The target is a phosphopantetheine-binding protein from Streptomyces.

Target sequence: MTDQQSSHNADGLYGRLIRLLGRRYHLETAQLTPDATFADLGLDSLAVEELLFIMPDVFGITTDEIPERGMTLGQLADWLRERGARS

Starting nanobody, numbered sequentially along the chain: QVQLQESGGGLVQPGGSLRLSCAASGFTSDIRYVGWFRQAPGKEREFVAASLVARGLTNYADSVKGRFTISTDNAKNTVYLQMNSLNSGDTAVYYCAAKSGGIRRLFAPSEYDYWGQGTQVTVSS

The predicted pose of the binder on its target:
């Protein structure tokens, strides 16, 4: 029971990221692994550009940079953290 | 090759509203982003709002979020900025801008290919 509380770190920044992507792009949770790239998920350059416009509300960051298409989801979480995103 | 012309600026009381228009003409089919910037006397031109035209997605400077709305009417090749709850900090010349193709830095004026001549907005107490 108590170790279930400590595992809610999966609801941190990475967890928020995969929930955003799953809802926005109708992706299954099984597809949303740390090693997946946007290409692996079937997301094109326009989808990546769209993230720039929705991230401030979800993650509380201010950025005008476009994330690189070749990033994995793990790398994107790191990219967001570097820009001040909160768990 | 693309010409932008702002209109709708003027004098308005604090708390008031104003709607700016930006008419685009020329070879507009390649425009992917449209935006609004503003410049107060003695300050650098600053980002206000932008739209990814094909998707209708928008981004706003923190200082205007919730008060300003960017929109487009593609049939008229026109970009709008609805400004509500205006205050003295909104006094500036407002510029319409457009970008063909992809963009790397949404907030950077240097990224935008086309600019209007500006329209003055003055919020007086």
């Amino acid at each position: 029971m108590t170790d279930q509380q400590s595992s809610h770190n999966a609801d941190g920044l990475y967890g928020r990221l995969i929930r955003l992507l799953g809802r926005r792009y109708h992706l299954e949770t099984a597809q949303l692994t740390p090693d997946a790239t946007f290409a692996d998920l079937g997301l094109d350059s326009l989808a990546v550009e769209e993230l720039l416009f929705i991230m401030p509300d979800v993650f509380g960051i201010t950025t005008d940079e476009i994330p690189e298409r070749g990033m994995t989801l793990g790398q994107l979480a790191d990219w967001l953290r570097e820009r001040g995103a909160r768990s | 090759q693309v010409q932008l012309q702002e209109s709708g600026g003027g004098l308005v009381q604090p708390g008031g509203s104003l709607r700016l228009s930006c008419a685009a003409s020329g070879f507009t089919s390649d425009i992917r982003y449209v935006g609004w910037f503003r410049q107060a006397p003695g300050k650098e031109r600053e980002f206000v709002a932008a739209s990814l035209v094909a998707r209708g997605l928008t981004n706003y400077a923190d200082s205007v979020k919730g008060r300003f709305t960017i929109s487009t009417d593609n049939a008229k090749n026109t970009v709008y900025l609805q400004m509500n709850s205006l205050n003295s900090g909104d006094t500036a010349v407002y510029y319409c801008a457009a970008k063909s193709g992809g963009i790397r830095r949404l907030f950077a004026p240097s990224e935008y290919d086309y600019w209007g001549q500006g329209t003055q907005v003055t919020v007086s107490s």

All structures and effects on binding described here are computed predictions, not laboratory measurements.

## Step 1: position 52

Isoleucine in place of Leu52, in the nanobody's CDR2, is predicted to be neutral. Leucine lies against the target's helical residues Leu46, Glu50 and Phe53. Its isomer retains Glu50 and Phe53 but loses Leu46, a contact that appears dispensable. The starting design remains the parent.

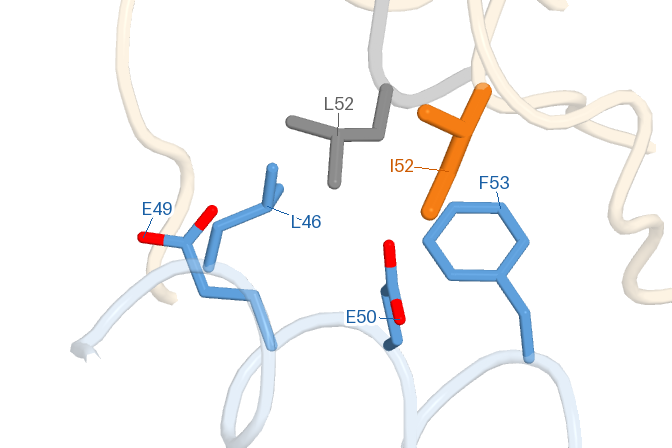
Isoleucine in place of Leu52 beside target Leu46, Glu49, Glu50 and Phe53, with the old side chain gray, the new one orange and target residues blue. The close-ups each come from a single predicted structure, whose polar contacts are dashed; some don't hold up in repeat predictions, and the text doesn't count them.

## Step 2: positions 52, 106 and 107

Tyrosine in place of Leu52, valine in place of Leu106 and isoleucine in place of Phe107 are together predicted to weaken binding greatly. In the parent, the latter two residues hold CDR3 against a target loop through backbone hydrogen bonds to Asp64. The variant has no reliable pose, so the loss cannot be traced to one edit, and all are discarded.

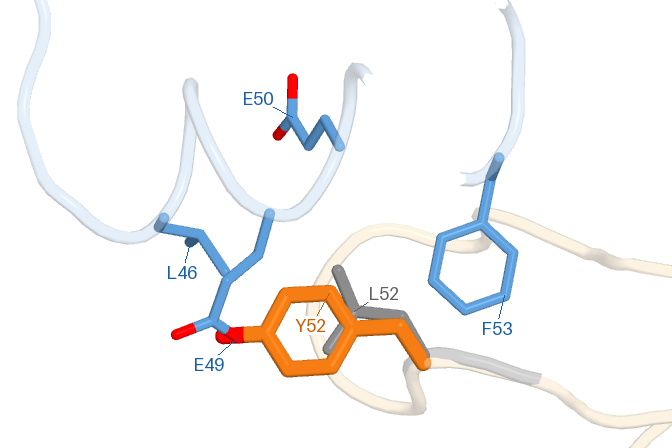
Tyrosine in place of Leu52, overlaid on the parent's pose near target Leu46, Glu49, Glu50 and Phe53.

## Step 3: position 107

With histidine in place of Phe107, predicted affinity rises. Phenylalanine spans target Thr62, Thr63 and Asp64, whereas histidine touches only Asp64 and keeps the backbone hydrogen bond to it. A smaller, polar ring may better suit this acidic loop.

Elsewhere, nanobody Leu52 trades target Leu46 for Glu49, nanobody Asn59 loses a hydrogen bond to the target backbone, and nanobody Arg32 approaches the like-charged target Arg69. These shifts do not obviously explain the gain. The variant becomes the parent.

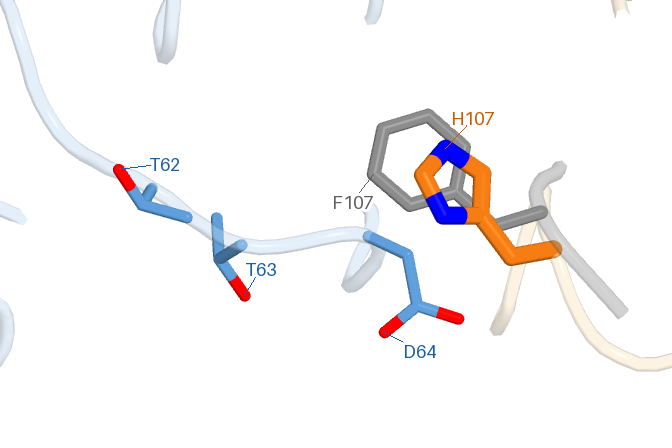
Histidine in place of Phe107, with target Thr62, Thr63 and Asp64.

## Step 4: positions 103, 104 and 108

Proline in place of Ile103, phenylalanine in place of Arg104 and serine in place of Ala108 are jointly predicted to stabilize the complex. Isoleucine only grazes target Ile66, while proline rests against target Pro67 and Glu68 and may stiffen CDR3. Phenylalanine preserves arginine's backbone hydrogen bond with Ile66 but packs against that hydrophobic residue instead of Glu68. Serine, like alanine, hardly reaches target Asp64.

Nanobody Arg32 also gains a hydrogen bond to target Ser45 and contact with Leu46, and the backbone of nanobody Gly102 now bonds to target Glu49. No edit can be credited individually, and all three pass into the new parent.

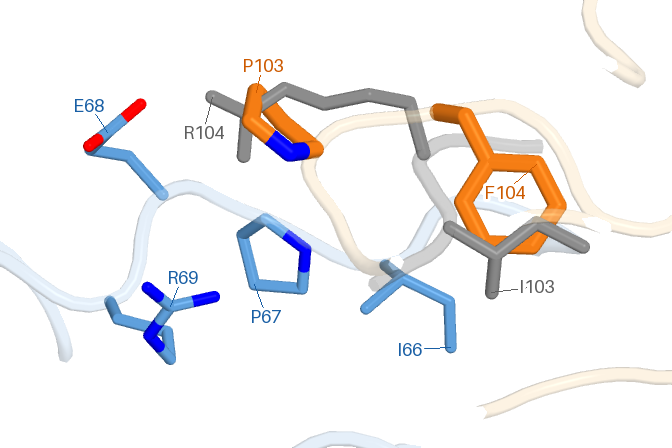
Phenylalanine in place of Arg104 and proline in place of Ile103, with target Ile66, Pro67, Glu68 and Arg69.

## Step 5: positions 33, 54 and 106

Arginine in place of Tyr33, glutamine in place of Ala54 and glycine in place of Leu106 are predicted to be strongly deleterious in combination. The parent's Tyr33, in CDR1, hydrogen-bonds to target Glu49 and packs against Phe53 and Ile66. Its Ala54 touches target Leu46, and its Leu106 also meets Phe53. Stripping hydrophobic cover from Phe53 is a plausible cause, but no dependable pose emerges to confirm it. The parent is retained.

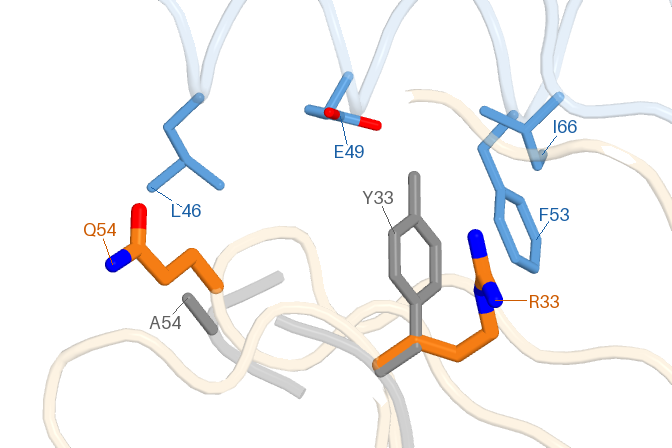
Arginine in place of Tyr33 and glutamine in place of Ala54, overlaid on the parent's pose near target Leu46, Glu49, Phe53 and Ile66.

## Step 6: positions 33, 105 and 106

Predicted affinity falls sharply with proline in place of Tyr33, aspartate in place of Arg105 and threonine in place of Leu106. The parent's Arg105 forms salt bridges with target Asp64 and Glu65, which aspartate would be expected to repel. Proline lacks tyrosine's hydroxyl, and threonine is shorter and more polar than leucine. Any of these could account for the uncertain placement of the nanobody, and none is kept.

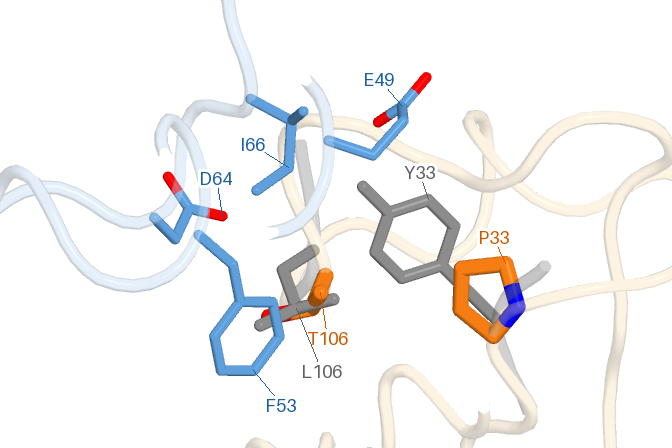
Proline in place of Tyr33 and threonine in place of Leu106, overlaid on the parent's pose near target Glu49, Phe53, Asp64 and Ile66.

## Step 7: positions 32, 104 and 106

Isoleucine in place of each of Arg32, Phe104 and Leu106 is predicted to destabilize the complex severely. Removing arginine would relieve its proximity to target Arg69, but also forfeit its hydrogen bond to Ser45. In CDR3, side chains that branch near the backbone may fit poorly against target Ile66 and Phe53. Without a trustworthy pose these effects remain inseparable, and the parent stands.

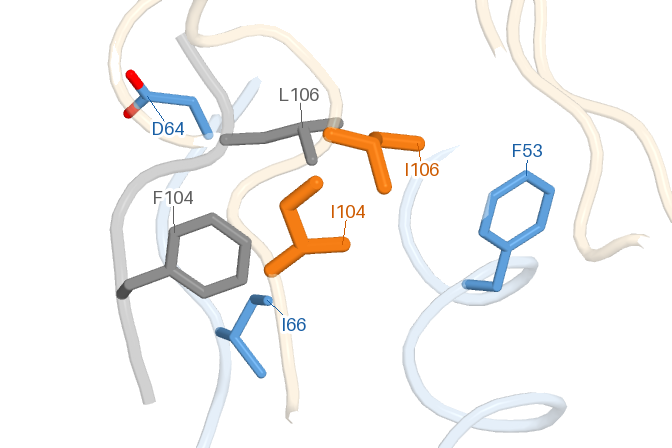
Isoleucine in place of Leu106 and of Phe104, with target Phe53, Asp64 and Ile66.

## Step 8: position 106

Phenylalanine in place of Leu106 is predicted to weaken binding markedly. Leucine contacts target Phe53 and Asp64 while pairing its backbone with the latter, and the variant settles into no clear arrangement. Hydrophobicity alone seems insufficient, perhaps because this position between helix and loop demands a particular shape. Leucine stays.

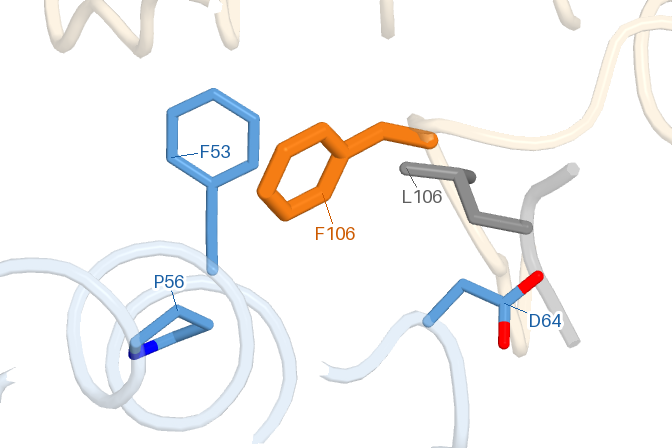
Phenylalanine in place of Leu106, with target Phe53, Pro56 and Asp64.

## Step 9: position 104

Asparagine in place of Phe104 causes a steep fall in predicted affinity. The packing and backbone bond with target Ile66 give way to an unresolved interface. Since arginine supports a pose in earlier parents, polarity is unlikely to be the whole reason, and asparagine may simply be too short. The edit is dropped.

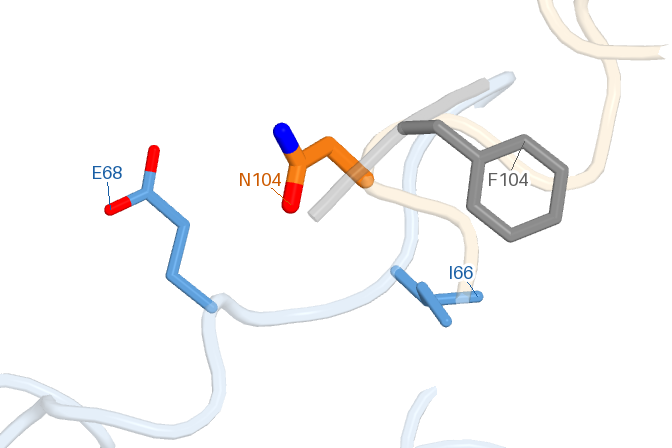
Asparagine in place of Phe104, with target Ile66 and Glu68.

## Step 10: position 106

Valine in place of Leu106, now on its own, is predicted to be highly deleterious. No credible pose remains. Being shorter and branched nearer the backbone, valine may be unable to reach target Phe53 while maintaining the bond to Asp64. The parent is unchanged.

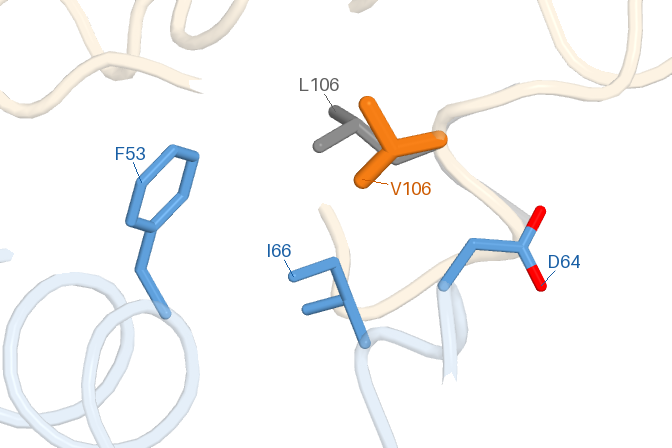
Valine in place of Leu106, overlaid on the parent's pose near target Phe53, Asp64 and Ile66.

## Step 11: position 106

Methionine in place of Leu106 is predicted to destabilize the complex substantially. Although close to leucine in volume, it is unbranched and flexible, and it yields no definite pose against target Phe53 and Asp64. Taken with phenylalanine and valine, this suggests a requirement for leucine's specific shape, which the parent keeps.

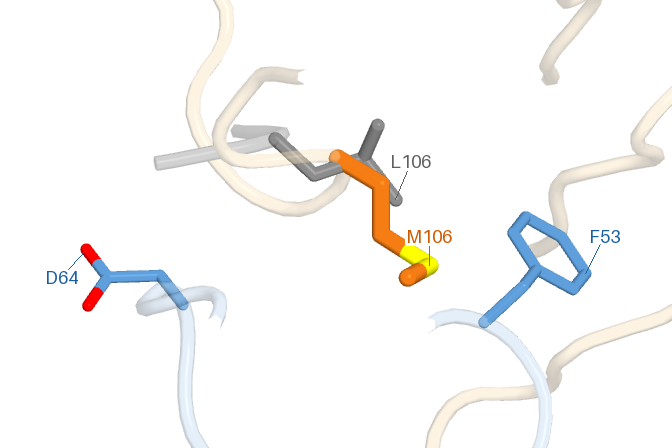
Methionine in place of Leu106, with target Phe53 and Asp64.

## Step 12: positions 102, 104 and 106

With arginine in place of Gly102, glutamate in place of Phe104 and glycine in place of Leu106, predicted affinity falls a long way. Arginine adds bulk where the nanobody backbone bonds to target Glu49, glutamate brings negative charge to an acidic loop, and glycine removes the side chain facing target Phe53. The pose is too uncertain to distinguish these possible causes, and the set is rejected.

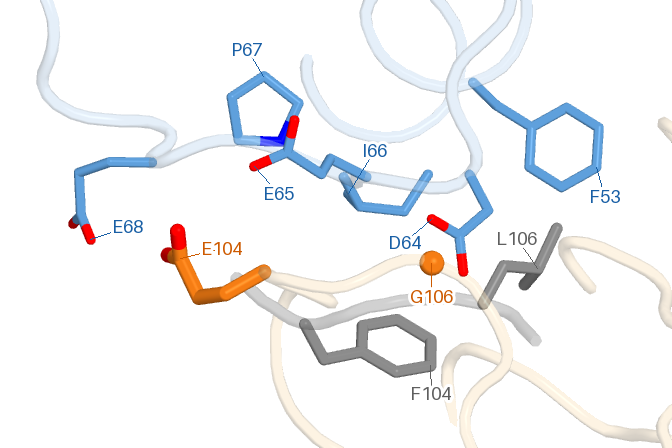
Glycine in place of Leu106 and glutamate in place of Phe104, overlaid on the parent's pose near target Phe53 and the loop from Asp64 to Glu68.

## Step 13: position 105

Glutamate in place of Arg105 is predicted to weaken binding drastically, leaving the nanobody without a defined position. The reversal presumably converts salt bridges with target Asp64 and Glu65 into repulsion, consistent with the aspartate variant in step 6. Arginine is retained.

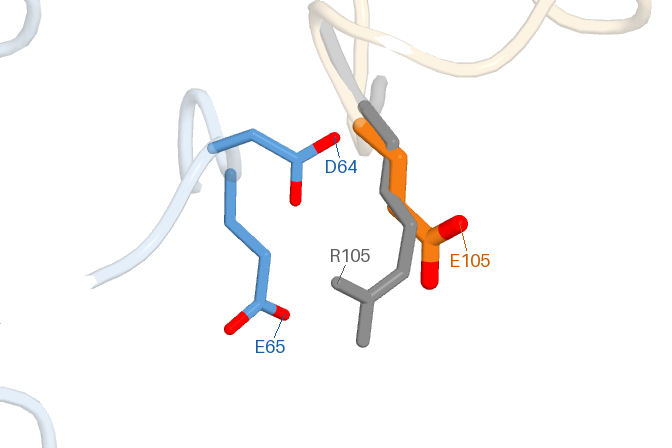
Glutamate in place of Arg105, overlaid on the parent's pose near target Asp64 and Glu65.

## Step 14: position 104

Glycine in place of Phe104 is predicted to be severely deleterious. It could in principle still bond to the backbone of target Ile66, yet no convincing complex forms in the model. As with asparagine, the inference is that this position needs a large side chain to support the pairing. Phenylalanine remains.

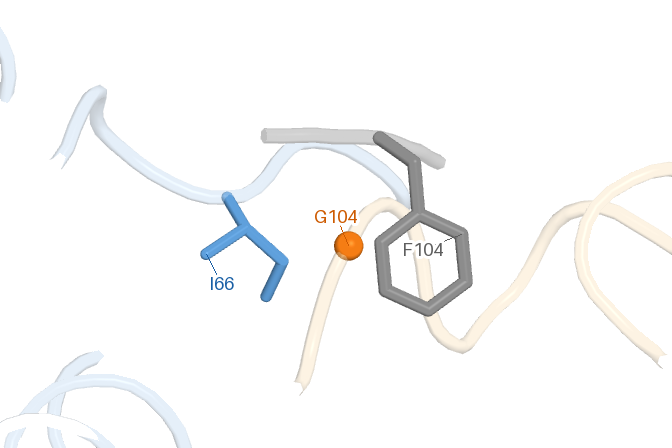
Glycine in place of Phe104, with target Ile66.

## Step 15: position 107

Phenylalanine in place of His107, reversing step 3, is predicted to destabilize the complex greatly. Histidine's contact with target Asp64 is replaced by no reliable pose at all. The direction agrees with step 3, but the contacts do not explain the size, since the starting design accommodates phenylalanine. The edits of step 4 may have made CDR3 less tolerant. Histidine stays.

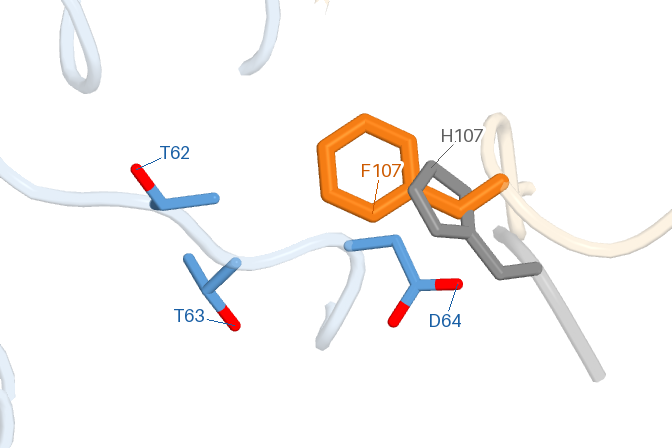
Phenylalanine in place of His107, with target Thr62, Thr63 and Asp64.

## Step 16: position 100

Glycine in place of Ser100 is predicted to be beneficial. Neither residue makes persistent contact with the target, so the contacts offer no explanation. Glycine's wider range of backbone angles might help CDR3 adopt its bound shape. The edit is carried forward.

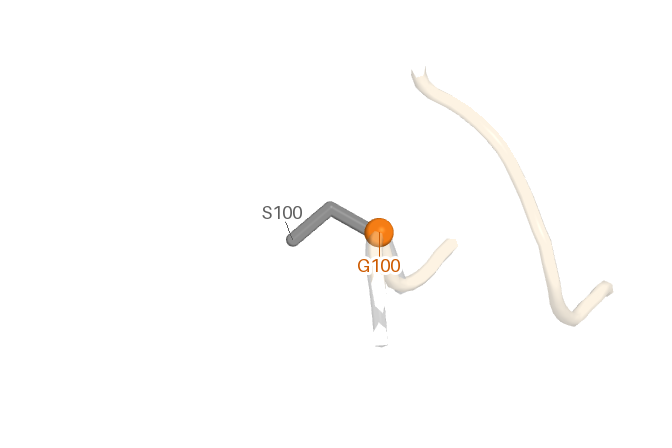
Glycine in place of Ser100, with no target residue near enough to be drawn.

## The resulting design

The best design comes from step 16: QVQLQESGGGLVQPGGSLRLSCAASGFTSDIRYVGWFRQAPGKEREFVAASLVARGLTNYADSVKGRFTISTDNAKNTVYLQMNSLNSGDTAVYYCAAKGGGPFRLHSPSEYDYWGQGTQVTVSS

It differs from the start by Gly100, Pro103, Phe104, His107 and Ser108, all in CDR3. Its interface is confidently modelled, and its predicted binding is far stronger than that of the starting nanobody.

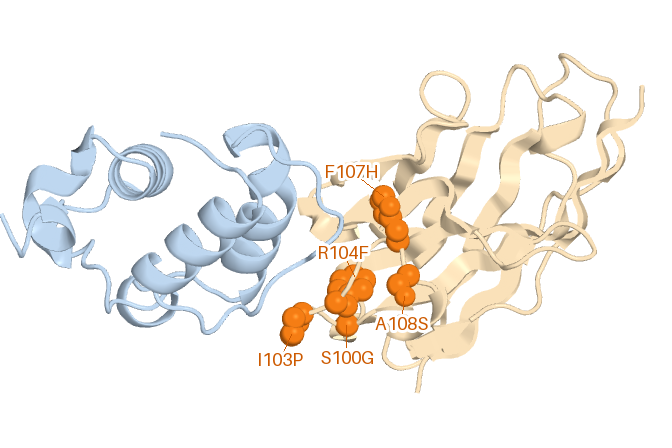
The whole final complex, with the target pale blue, the nanobody pale orange and side chains that differ from the start as orange spheres.

Against the target loop from Asp64 to Glu68, the predictions favor a CDR3 that pairs through its backbone and presents closely matched side chains. These are a large residue at 104, with phenylalanine meeting target Ile66; arginine at 105 for Asp64 and Glu65; leucine at 106 for Phe53; and histidine at 107 beside Asp64. Glycine is favored at 100, whereas the support for Pro103 and Ser108 comes only from a combined change.

On the target's helical surface, the modelled interface has nanobody Tyr33, Leu52 and Leu57 covering Phe53, with isoleucine tolerated at 52. Nanobody Tyr33 and Gly102 bond to target Glu49, nanobody Arg55 pairs with Glu50, and nanobody Arg32 bonds to Ser45, although no single edit tests these polar contacts. The predictions argue against small residues at 104, negative charge at 105, phenylalanine at 107 and even conservative replacements of Leu106.